# Reshaping a minibinder for a GNAT acetyltransferase

An arginine on a target loop lay beside both a tryptophan and an aspartate of the starting design, a 66-residue minibinder with three helices. The target was an acetyltransferase (GNAT) domain-containing protein from Sphingobacteriaceae. All structures and binding outcomes here were predicted by a model, and none was measured.

Target sequence: MIVKFIPPEEVLPLRSQVLRDGKSYEYCVFDEDARPDTFHLGLIDEEDDVPKCVLTAFPQARDGFAGIGYQLRGMATHSDFQGKGLGNQLVNFLIVYLRGQGASYVWCNAREAAFRFYQNLGFEFISENFEVPGIGTHRVMYLQIN

Starting binder sequence: RSEEEEQKELGWQMYDAIEAYEQAANSKEARKASEELLQKKYSIEELKKVIAELEEKVKKAKEANQ

Computed backbone of the complex, before any changes:
């Protein structure tokens, strides 16, 4: 598998399948996708050229944290490929890339089911729980980039 | 669609609208307002109202940035 910067439309199949219950792509587009400084990463299966893991990132500061901050959103791993470390590979690539961009930290609004995943990558909780109606408990998680 | 499915879809819409608002307004006030919205439980009708109000705030915030 290889990491690529991918066009925004290529994240939509996994966002639909993994994050939005298979809904049509209009339910899977984020407003941030239209920003010129937003980028998308895919971990591409070389056998079929299909992303099996995707994420989206853009510059976004968080109050109380110095330096250049990025927000991570839309982290999704294909259901047949979950539990195989693909998410770890893709986020580790992101961290290295962001370090090269001069970023000081990355943060995300993590669903409860993903708390352990981000903690294993070194992210820390920086907020209390908050509830997204119909979706569930979230917390803000943060990683300092050195 | 069931009430559970409808609440889930409205939750995604509300959440996406909150993210868009925080980005467009990019202020401590917008972030605090967003946090307060996410501390409350909502009926389906309340979710529809909150989403409509957030979408209007996003529109206004984007116009102010232009």
């Amino acid at each position: 598998m290889i990491v690529k910067f991918i066009p925004p439309e290529e994240v939509l199949p996994l966002r639909s399948q993994v994050l939005r219950d298979g809904k049509s792509y209009e339910y899977c587009v984020f407003d941030e996708d239209a920003r010129p400084d937003t980028f998308h990463l895919g971990l591409i299966d070389e056998e079929d050229d299909v992303p099996k893991c995707v994420l989206t990132a853009f510059p976004q500061a968080r109050d109380g944290f110095a330096g250049i901050g990025y927000q991570l959103r839309g982290m999704a791993t294909h259901s047949d490929f979950q539990g195989k470390g693909l998410g770890n590979q893709l986020v580790n690539f992101l961290i290295v890339y962001l370090r090269g961009q001069g970023a000081s930290y990355v943060w995300c609004n993590a669903r409860e089911a993903a708390f352990r995943f981000y903690q294993n990558l070194g992210f820390e909780f920086i907020s209390e729980n908050f509830e997204v109606p119909g979706i569930g408990t979230h917390r803000v998680m943060y990683l300092q980039i050195n | 669609r069931s009430e559970e499915e409808e609440q889930k879809e409205l939750g995604w819409q509300m959440y996406d609208a909150i993210e868009a608002y925080e980005q467009a307004a990019n202020s401590k006030e917008a972030r605090k307002a967003s946090e307060e919205l996410l501390q409350k439980k909502y009926s389906i009708e309340e979710l529809k109202k909150v989403i409509a109000e957030l979408e209007e705030k996003v529109k206004k915030a984007k116009e102010a940035n232009q």

The binder's first helix ran past that arginine, Arg20, and across target strands bearing Gln71, Arg73 and Asn109. A loop after its second helix lay along target residues Phe130 to Pro133. Each variant was made from the best design up to that point, called the current lead, and compared with it. All swaps were in the binder.

## 1. Trp12→His/Gln39→Val/Lys62→Asn

Trp12, in the first helix, rested against target Arg20, Asp21, Lys23 and Ile135. Gln39 in the loop grazed target Asn129 and Phe130, and Lys62 in the third helix paired with target Asp31. Introduced into the current lead, these swaps greatly impaired predicted binding.

His12 hydrogen-bonded to target Arg20 and still touched Ile135 but missed Asp21 and Lys23, while the other new residues made no lasting contact. The smaller ring and the lost salt bridge may both have contributed.

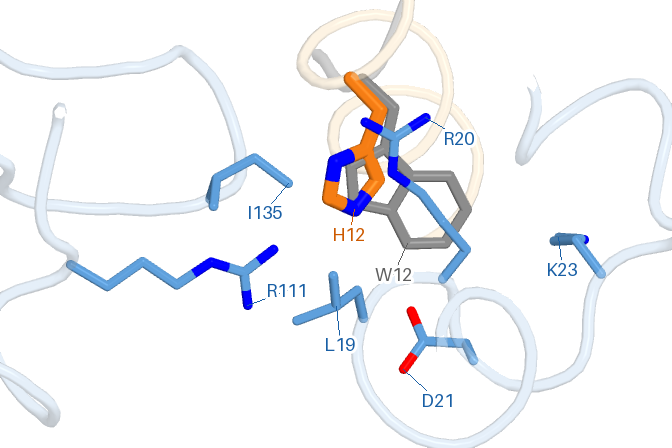
Trp12→His, with the old side chain gray, the new one orange, and target Arg20, Asp21, Lys23 and Ile135 blue. In every panel, a dashed line is a polar contact in that particular model; the text counts only contacts that most of the models share.

## 2. Asp16→Leu/Glu19→Ser

In the first helix, Asp16 formed salt bridges with target Arg20 and Arg73, and Glu19 hydrogen-bonded to target Gln71 and Asn109. After these swaps, the binder was predicted to hold on far more loosely than the current lead.

The model could not place it reliably. Removing acidic groups beside the arginines probably cost electrostatic attraction, although neither swap could be blamed alone.

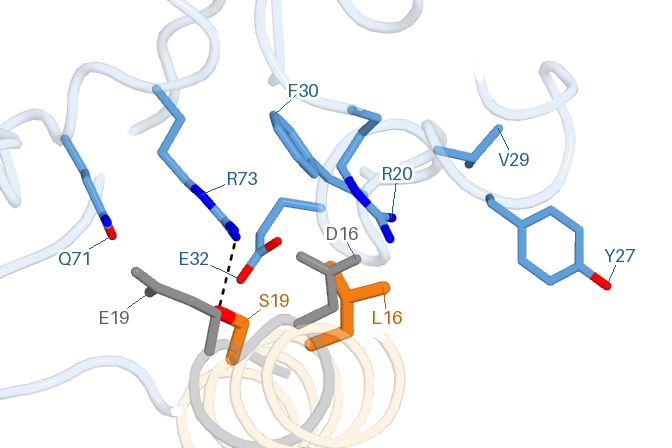
Asp16→Leu/Glu19→Ser, with target Arg20, Glu32, Gln71 and Arg73.

## 3. Tyr42→Leu

Tyr42, in the binder's loop, leaned on target Pro133. By the model's reckoning, the leucine variant was about as good a binder as the current lead, which stayed in place.

Leu42 had no steady partner, while binder Glu35 gained a salt bridge with target Arg62. Either the ring's contact with proline was worth little or the new pairing offset its loss.

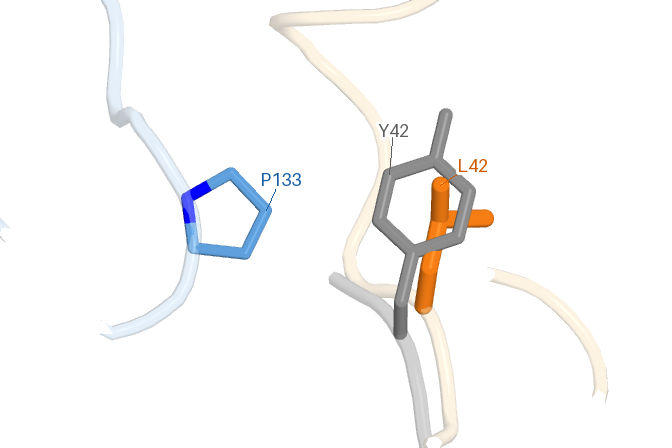
Tyr42→Leu beside target Pro133.

## 4. Gln39→Asn

Loop residue Gln39 only brushed target Asn129 and Phe130. Swapped into the current lead, asparagine boosted predicted binding, and the change was carried forward.

Asn39 settled against target Phe130 and hydrogen-bonded to the backbone of Glu131, with the main chains also bonding directly. Binder Leu38 gained contact with target Val132. An amide one carbon shorter apparently let the loop lie closer to the edge of this target strand.

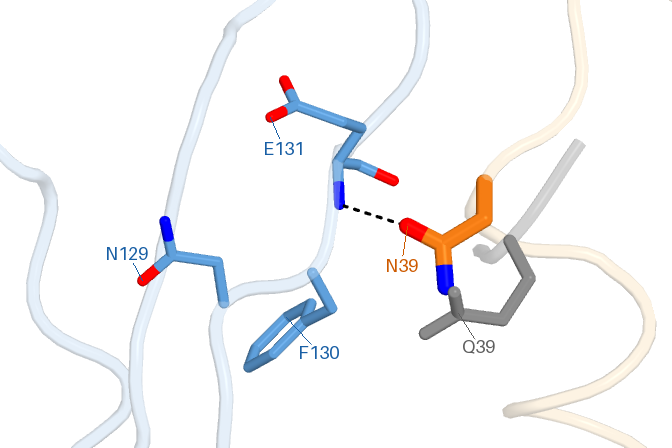
Gln39→Asn, with target Asn129, Phe130 and Glu131.

## 5. Glu19→Tyr/Glu22→Tyr/Gln23→Thr

Along the first helix, Glu19 bonded to target Gln71 and Asn109, Glu22 skimmed target Gln60, and Gln23 touched target Glu32, Arg35 and Gln60. After the swaps, the binder's modelled grip was much looser than the current lead's.

No dependable arrangement of the complex emerged. A bulky ring at position 19 may have disrupted the polar network, but its effect could not be separated from the others.

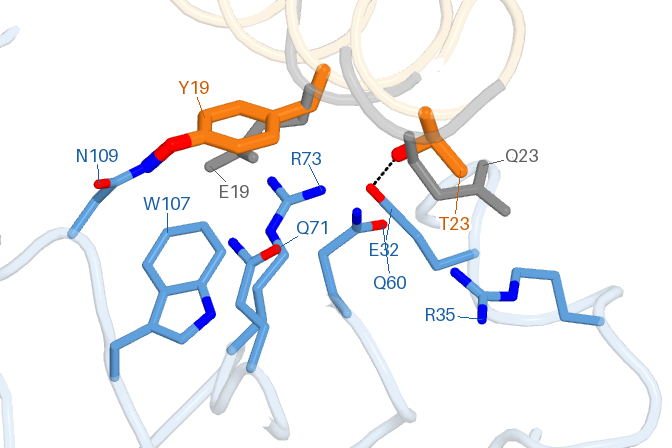
Glu19→Tyr/Gln23→Thr, with target Glu32, Gln60, Gln71, Arg73 and Asn109.

## 6. Gln7→Arg/Tyr15→Phe

In the first helix, Gln7 just reached target Gly134, while Tyr15 hydrogen-bonded to target Asn109 and touched Val132 and Ile135. The model rated this variant a stronger binder than the current lead, and both swaps were kept.

Phe15 nestled among target Asn109, Phe130, Val132 and His138, and binder Glu19 gained a salt bridge with target Arg73. Arg7 stayed at the fringe. Shedding the hydroxyl plausibly seated the ring better in a largely nonpolar pocket, though neither swap was tested alone.

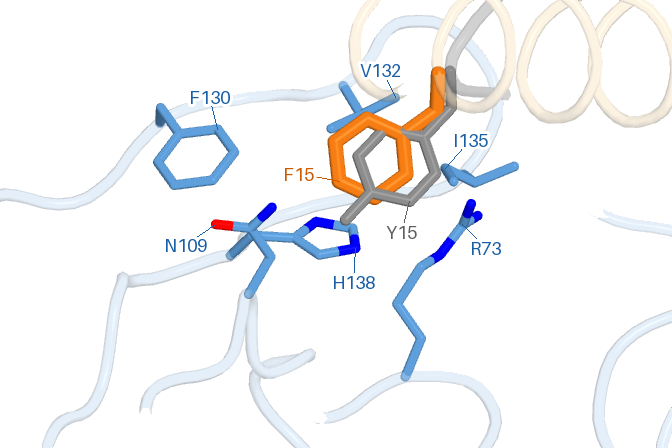
Tyr15→Phe, with target Asn109, Phe130, Val132 and His138.

## 7. Trp12→Phe/Phe15→Tyr/Ala20→Glu

Trp12 covered the target's Arg20 loop, Phe15 occupied the pocket by target Val132, and Ala20, further along the same helix, touched target Asp31. Made in the current lead, these changes severely weakened computed binding.

Phe12 fell short of target Asp21 and Lys23, Tyr15 lost target Phe130, and Glu20 put a negative charge beside target Asp31. Binder Asn39 also lost its main-chain bond to target Glu131. Poorer packing and charge repulsion were both likely costs.

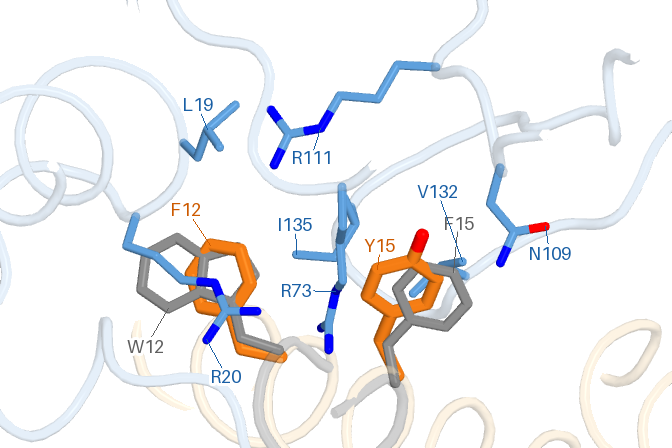
Trp12→Phe/Phe15→Tyr, with target Arg20, Asn109, Val132 and Ile135.

## 8. Gly11→Trp

Gly11, in the first helix, made glancing contact with target Val132, Pro133 and Ile135. With tryptophan there, the binder was expected to hold on far more loosely than the current lead.

Its position on the target became uncertain. Light contact need not mean spare room, and the absence of a side chain probably allowed the helix to approach closely.

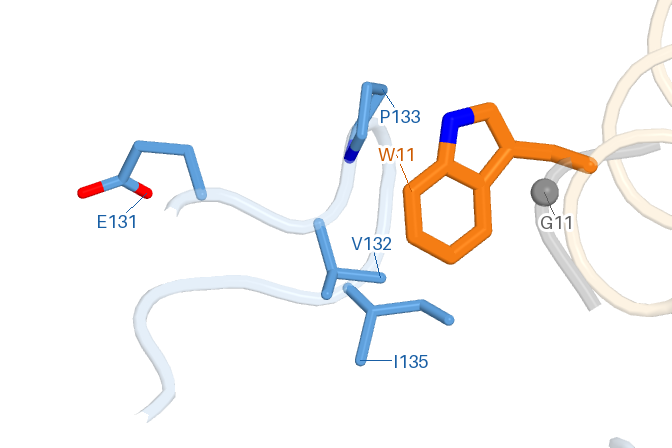
Gly11→Trp, with target Val132, Pro133 and Ile135.

## 9. Gln23→Tyr

Gln23, late in the first helix, now lay against target Gln60. In the model's estimate, the tyrosine variant bound about as well as the current lead, and it was not adopted.

The ring spread over target Glu32, Arg35, Phe58 and Gln60, but binder Asn26 lost its hydrogen bond to Gln60. The added packing may simply have balanced that loss.

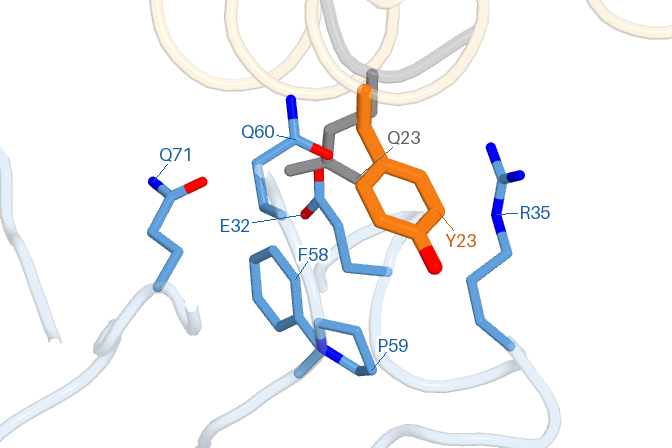
Gln23→Tyr, with target Glu32, Arg35, Phe58 and Gln60.

## 10. Glu9→Gln/Asp16→Leu/Arg31→Asp

Each old residue was salt-bridged: Glu9 in the first helix to target Lys23, Asp16 to target Arg20 and Arg73, and Arg31 in the second helix to target Asp63. Placed in the current lead, the swaps sharply reduced predicted binding.

The model found no convincing fit. Neutralizing the acids and reversing the arginine's charge presumably spoiled the electrostatic match between the surfaces.

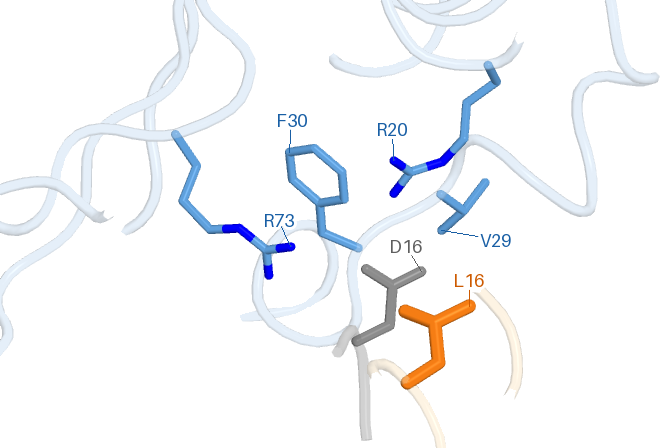
Asp16→Leu, with target Arg20, Val29, Phe30 and Arg73.

## 11. Asp16→Lys

Here Asp16, the partner of target Arg20 and Arg73, was changed alone. After the swap, the binder's predicted hold was far weaker than the current lead's.

No bound position could be trusted, but this time the loss belonged to a single swap. Lysine brought positive charge to an already positive patch, likely turning attraction into repulsion.

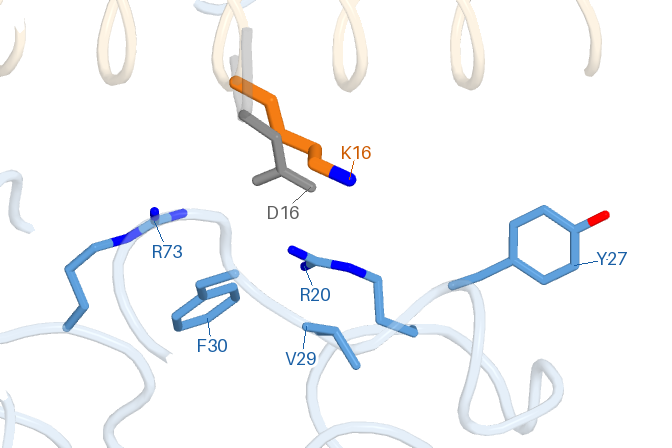
Asp16→Lys, with target Arg20, Tyr27, Phe30 and Arg73.

## 12. Lys8→Ser/Asp16→Ser/Leu38→Glu

Lys8 in the first helix paired with target Asp21, Asp16 bridged the target arginines, and Leu38 in the loop sat on target Phe130 and Val132. By the model's reckoning, this variant was a much weaker binder than the current lead.

The complex was too uncertain to reveal new contacts. Serine cannot form salt bridges and glutamate suits a nonpolar patch poorly, so any of the swaps could have hurt.

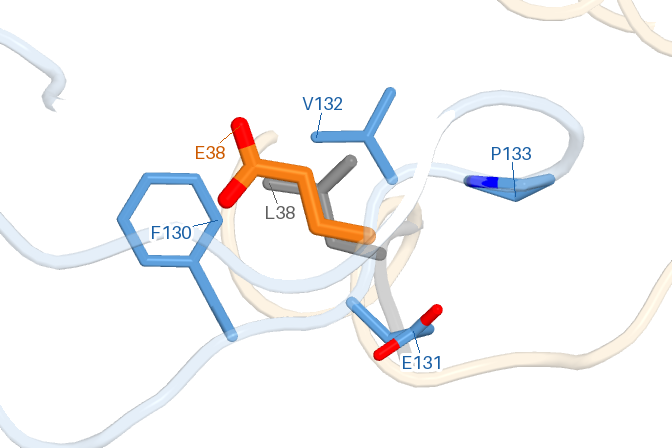
Leu38→Glu, with the variant overlaid on the earlier design's pose beside target Phe130, Glu131 and Val132.

## 13. Asp16→Val/Arg31→Pro

Asp16 engaged target Arg20 and Arg73, while Arg31 reached from the second helix to target Asp63. Swapped into the current lead, valine and proline heavily impaired modelled binding.

The binder lacked a reliable placement. Besides removing charges, the swaps may have strained its fold, since valine is a poor helix former and proline interrupts helical hydrogen bonding.

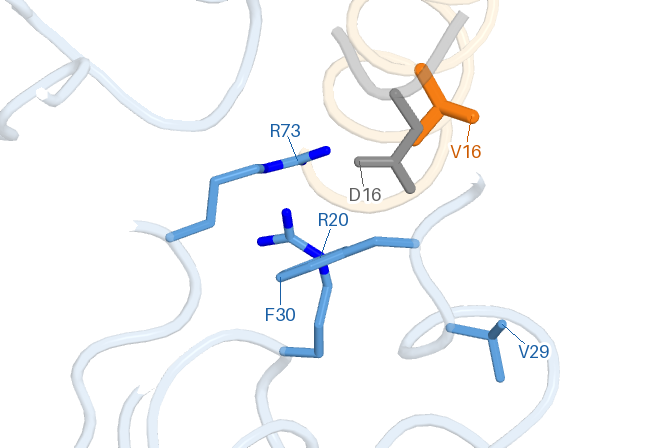
Asp16→Val, with target Arg20, Val29, Phe30 and Arg73.

## 14. Trp12→Phe/Asp16→Asn/Tyr42→Phe

Trp12 lay over the target's Arg20 loop, Asp16 paired with the arginines, and Tyr42 touched target Pro133. After these swaps, the binder was computed to hold on much more loosely than the current lead.

The model could not settle on a complex. Asparagine has nearly the shape of aspartate without its charge, which suggested that charge mattered here, although the smaller ring at position 12 could also explain the loss.

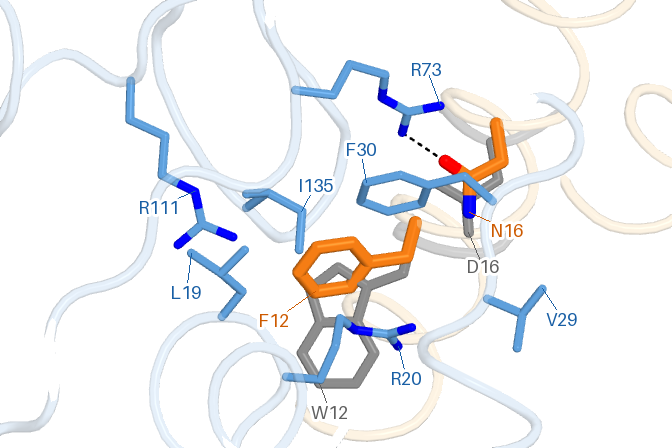
Trp12→Phe/Asp16→Asn, with target Arg20, Phe30, Arg73 and Ile135.

## 15. Phe15→Tyr/Glu19→Asp/Lys28→Arg

Phe15 sat in its pocket, Glu19 linked target Gln71, Arg73 and Asn109, and Lys28 in the second helix touched target Asp63. The model judged this variant a far weaker binder than the current lead.

Tyr15 hydrogen-bonded to target Asn109 but lost Phe130 and His138. The shorter Asp19 no longer bonded to Asn109, and Arg28 made a backbone hydrogen bond with target Asp63. The new bonds apparently could not repay the lost packing and reach.

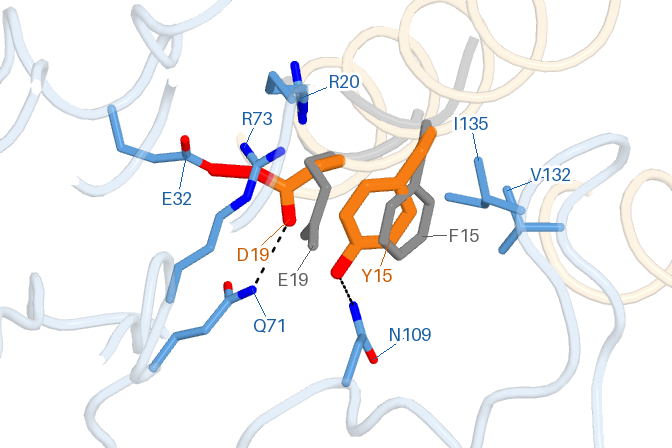
Phe15→Tyr/Glu19→Asp, with target Gln71, Arg73, Asn109 and Val132.

## 16. Glu9→Asn/Phe15→Tyr/Leu47→Arg

Glu9 paired with target Lys23, Phe15 lay by target Phe130 and Val132, and Leu47 in the third helix grazed target Pro133. Introduced into the current lead, the swaps greatly diminished expected binding.

With no credible bound arrangement, the cause stayed unclear. The missing charge at position 9 and the restored hydroxyl at position 15 were both candidates.

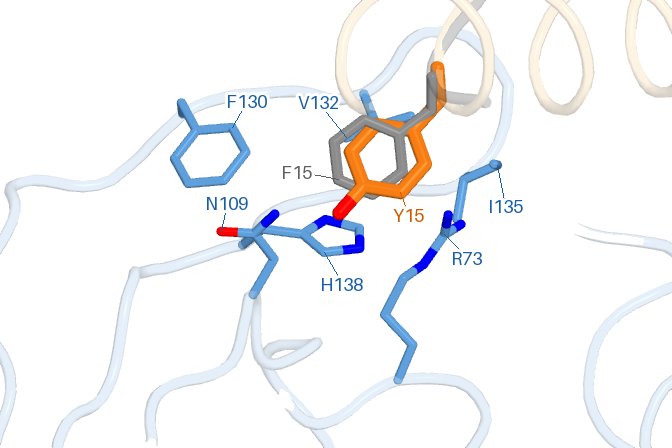
Phe15→Tyr, with target Asn109, Phe130, Val132 and His138.

## 17. Gln23→Asn/Arg31→Lys/Glu35→Asp

Gln23 rested on target Gln60. In the second helix, Arg31 paired with target Asp63, and Glu35 had no regular partner. After these swaps, the binder was predicted to hold on more tightly than the current lead, which it replaced.

Asn23 still touched target Gln60 and added hydrogen bonds to Glu32 and Gln71, while binder Glu19 no longer sat close to the like-charged Glu32. Lys31 lost the salt bridge and lay near positive target Arg62, and Asp35 remained unengaged. The gains around position 23 seemed the likeliest explanation, but no variant isolated them.

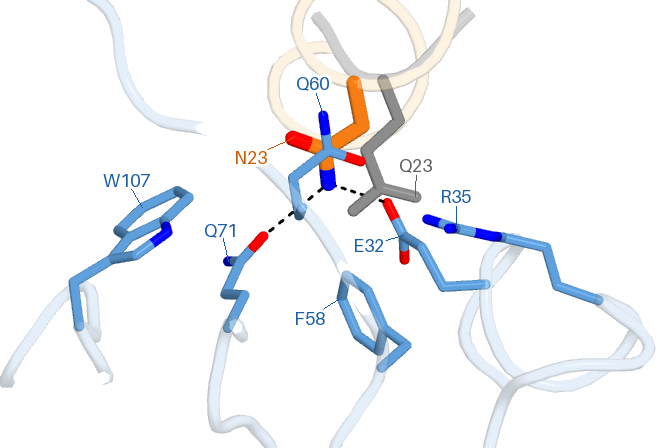
Gln23→Asn, with target Glu32, Gln60 and Gln71.

## 18. Glu9→Tyr/Asp16→Gln

Glu9 formed a salt bridge with target Lys23, as Asp16 did with target Arg20 and Arg73. By the model's reckoning, this variant bound far more weakly than the current lead.

Tyr9 met target Tyr27, and Gln16 touched target Phe30 and bonded to the backbone of Val29. Binder Phe15 lost a contact with target Ile135. Neutral contacts seemed to be poor substitutes for the charge pairs.

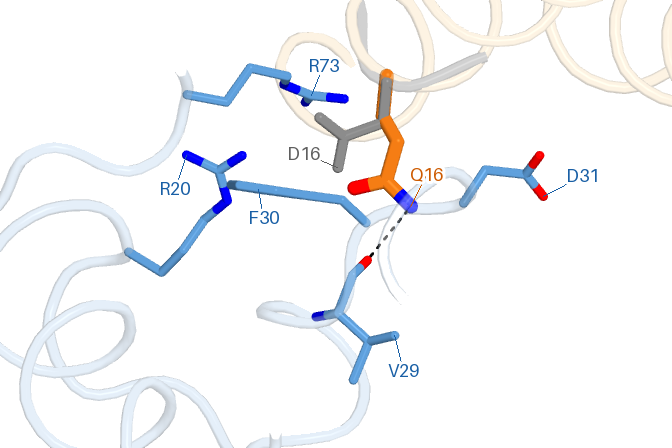
Asp16→Gln, with target Arg20, Val29, Phe30 and Arg73.

## 19. Asn39→Leu

Asn39 held the binder's loop against target Phe130 and the backbone of Glu131. Swapped into the current lead, leucine impaired predicted binding.

Leu39 made no persistent contact, and binder Leu38 and Tyr42 lost target Val132 and Pro133, respectively. Leucine is similar in size to asparagine but lacks its amide, so that polar group probably helped position the whole loop.

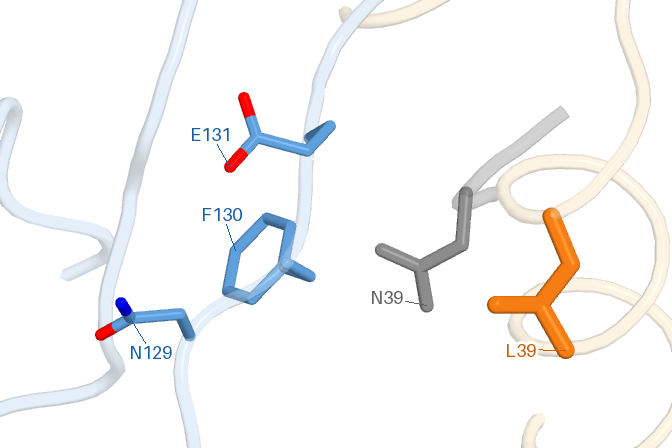
Asn39→Leu, with target Asn129, Phe130 and Glu131.

## The resulting design and the target's preferences

The best design overall was variant 17, which carried Gln7→Arg/Tyr15→Phe/Gln23→Asn/Arg31→Lys/Glu35→Asp/Gln39→Asn. It was predicted to bind far better than the starting design, with a confidently modelled interface.

Final binder sequence: RSEEEERKELGWQMFDAIEAYENAANSKEAKKASDELLNKKYSIEELKKVIAELEEKVKKAKEANQ

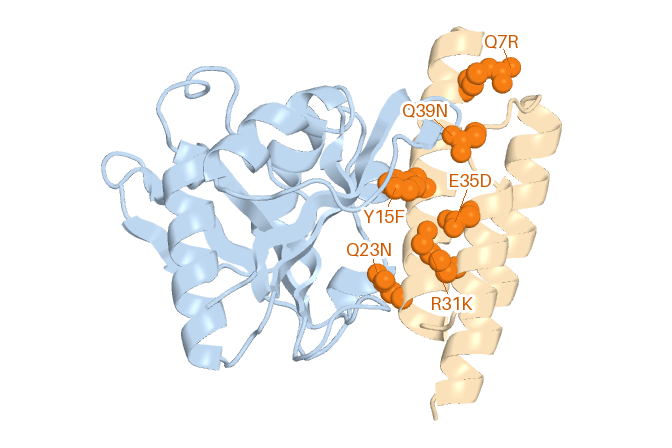
The whole final complex, with the target pale blue, the binder pale orange and side chains that differ from the start as orange spheres.

The predictions favored a first helix with acids facing the target's arginines: aspartate at position 16 for target Arg20 and Arg73, and glutamate at 19, long enough to reach target Gln71, Arg73 and Asn109. Every variant that replaced either fared far worse, though only Asp16→Lys was tested alone.

Around those acids, the model preferred tryptophan at 12 over the target's Arg20 loop, phenylalanine at 15 in the pocket by target Val132, and glycine rather than tryptophan at 11. It favored asparagine at 39, next to nonpolar Leu38, to fasten the binder's loop along target Glu131, and probably asparagine at 23 for target Glu32 and Gln71. The preferences at 12, 15, 23 and 38 were inferred from combined swaps. Leucine at 42 and tyrosine at 23 were tolerated without benefit.

The predictions argued against removing or reversing the acidic charges, shrinking the ring at 12, adding a hydroxyl at 15, crowding position 11, or placing an acid beside target Asp31 or Phe130.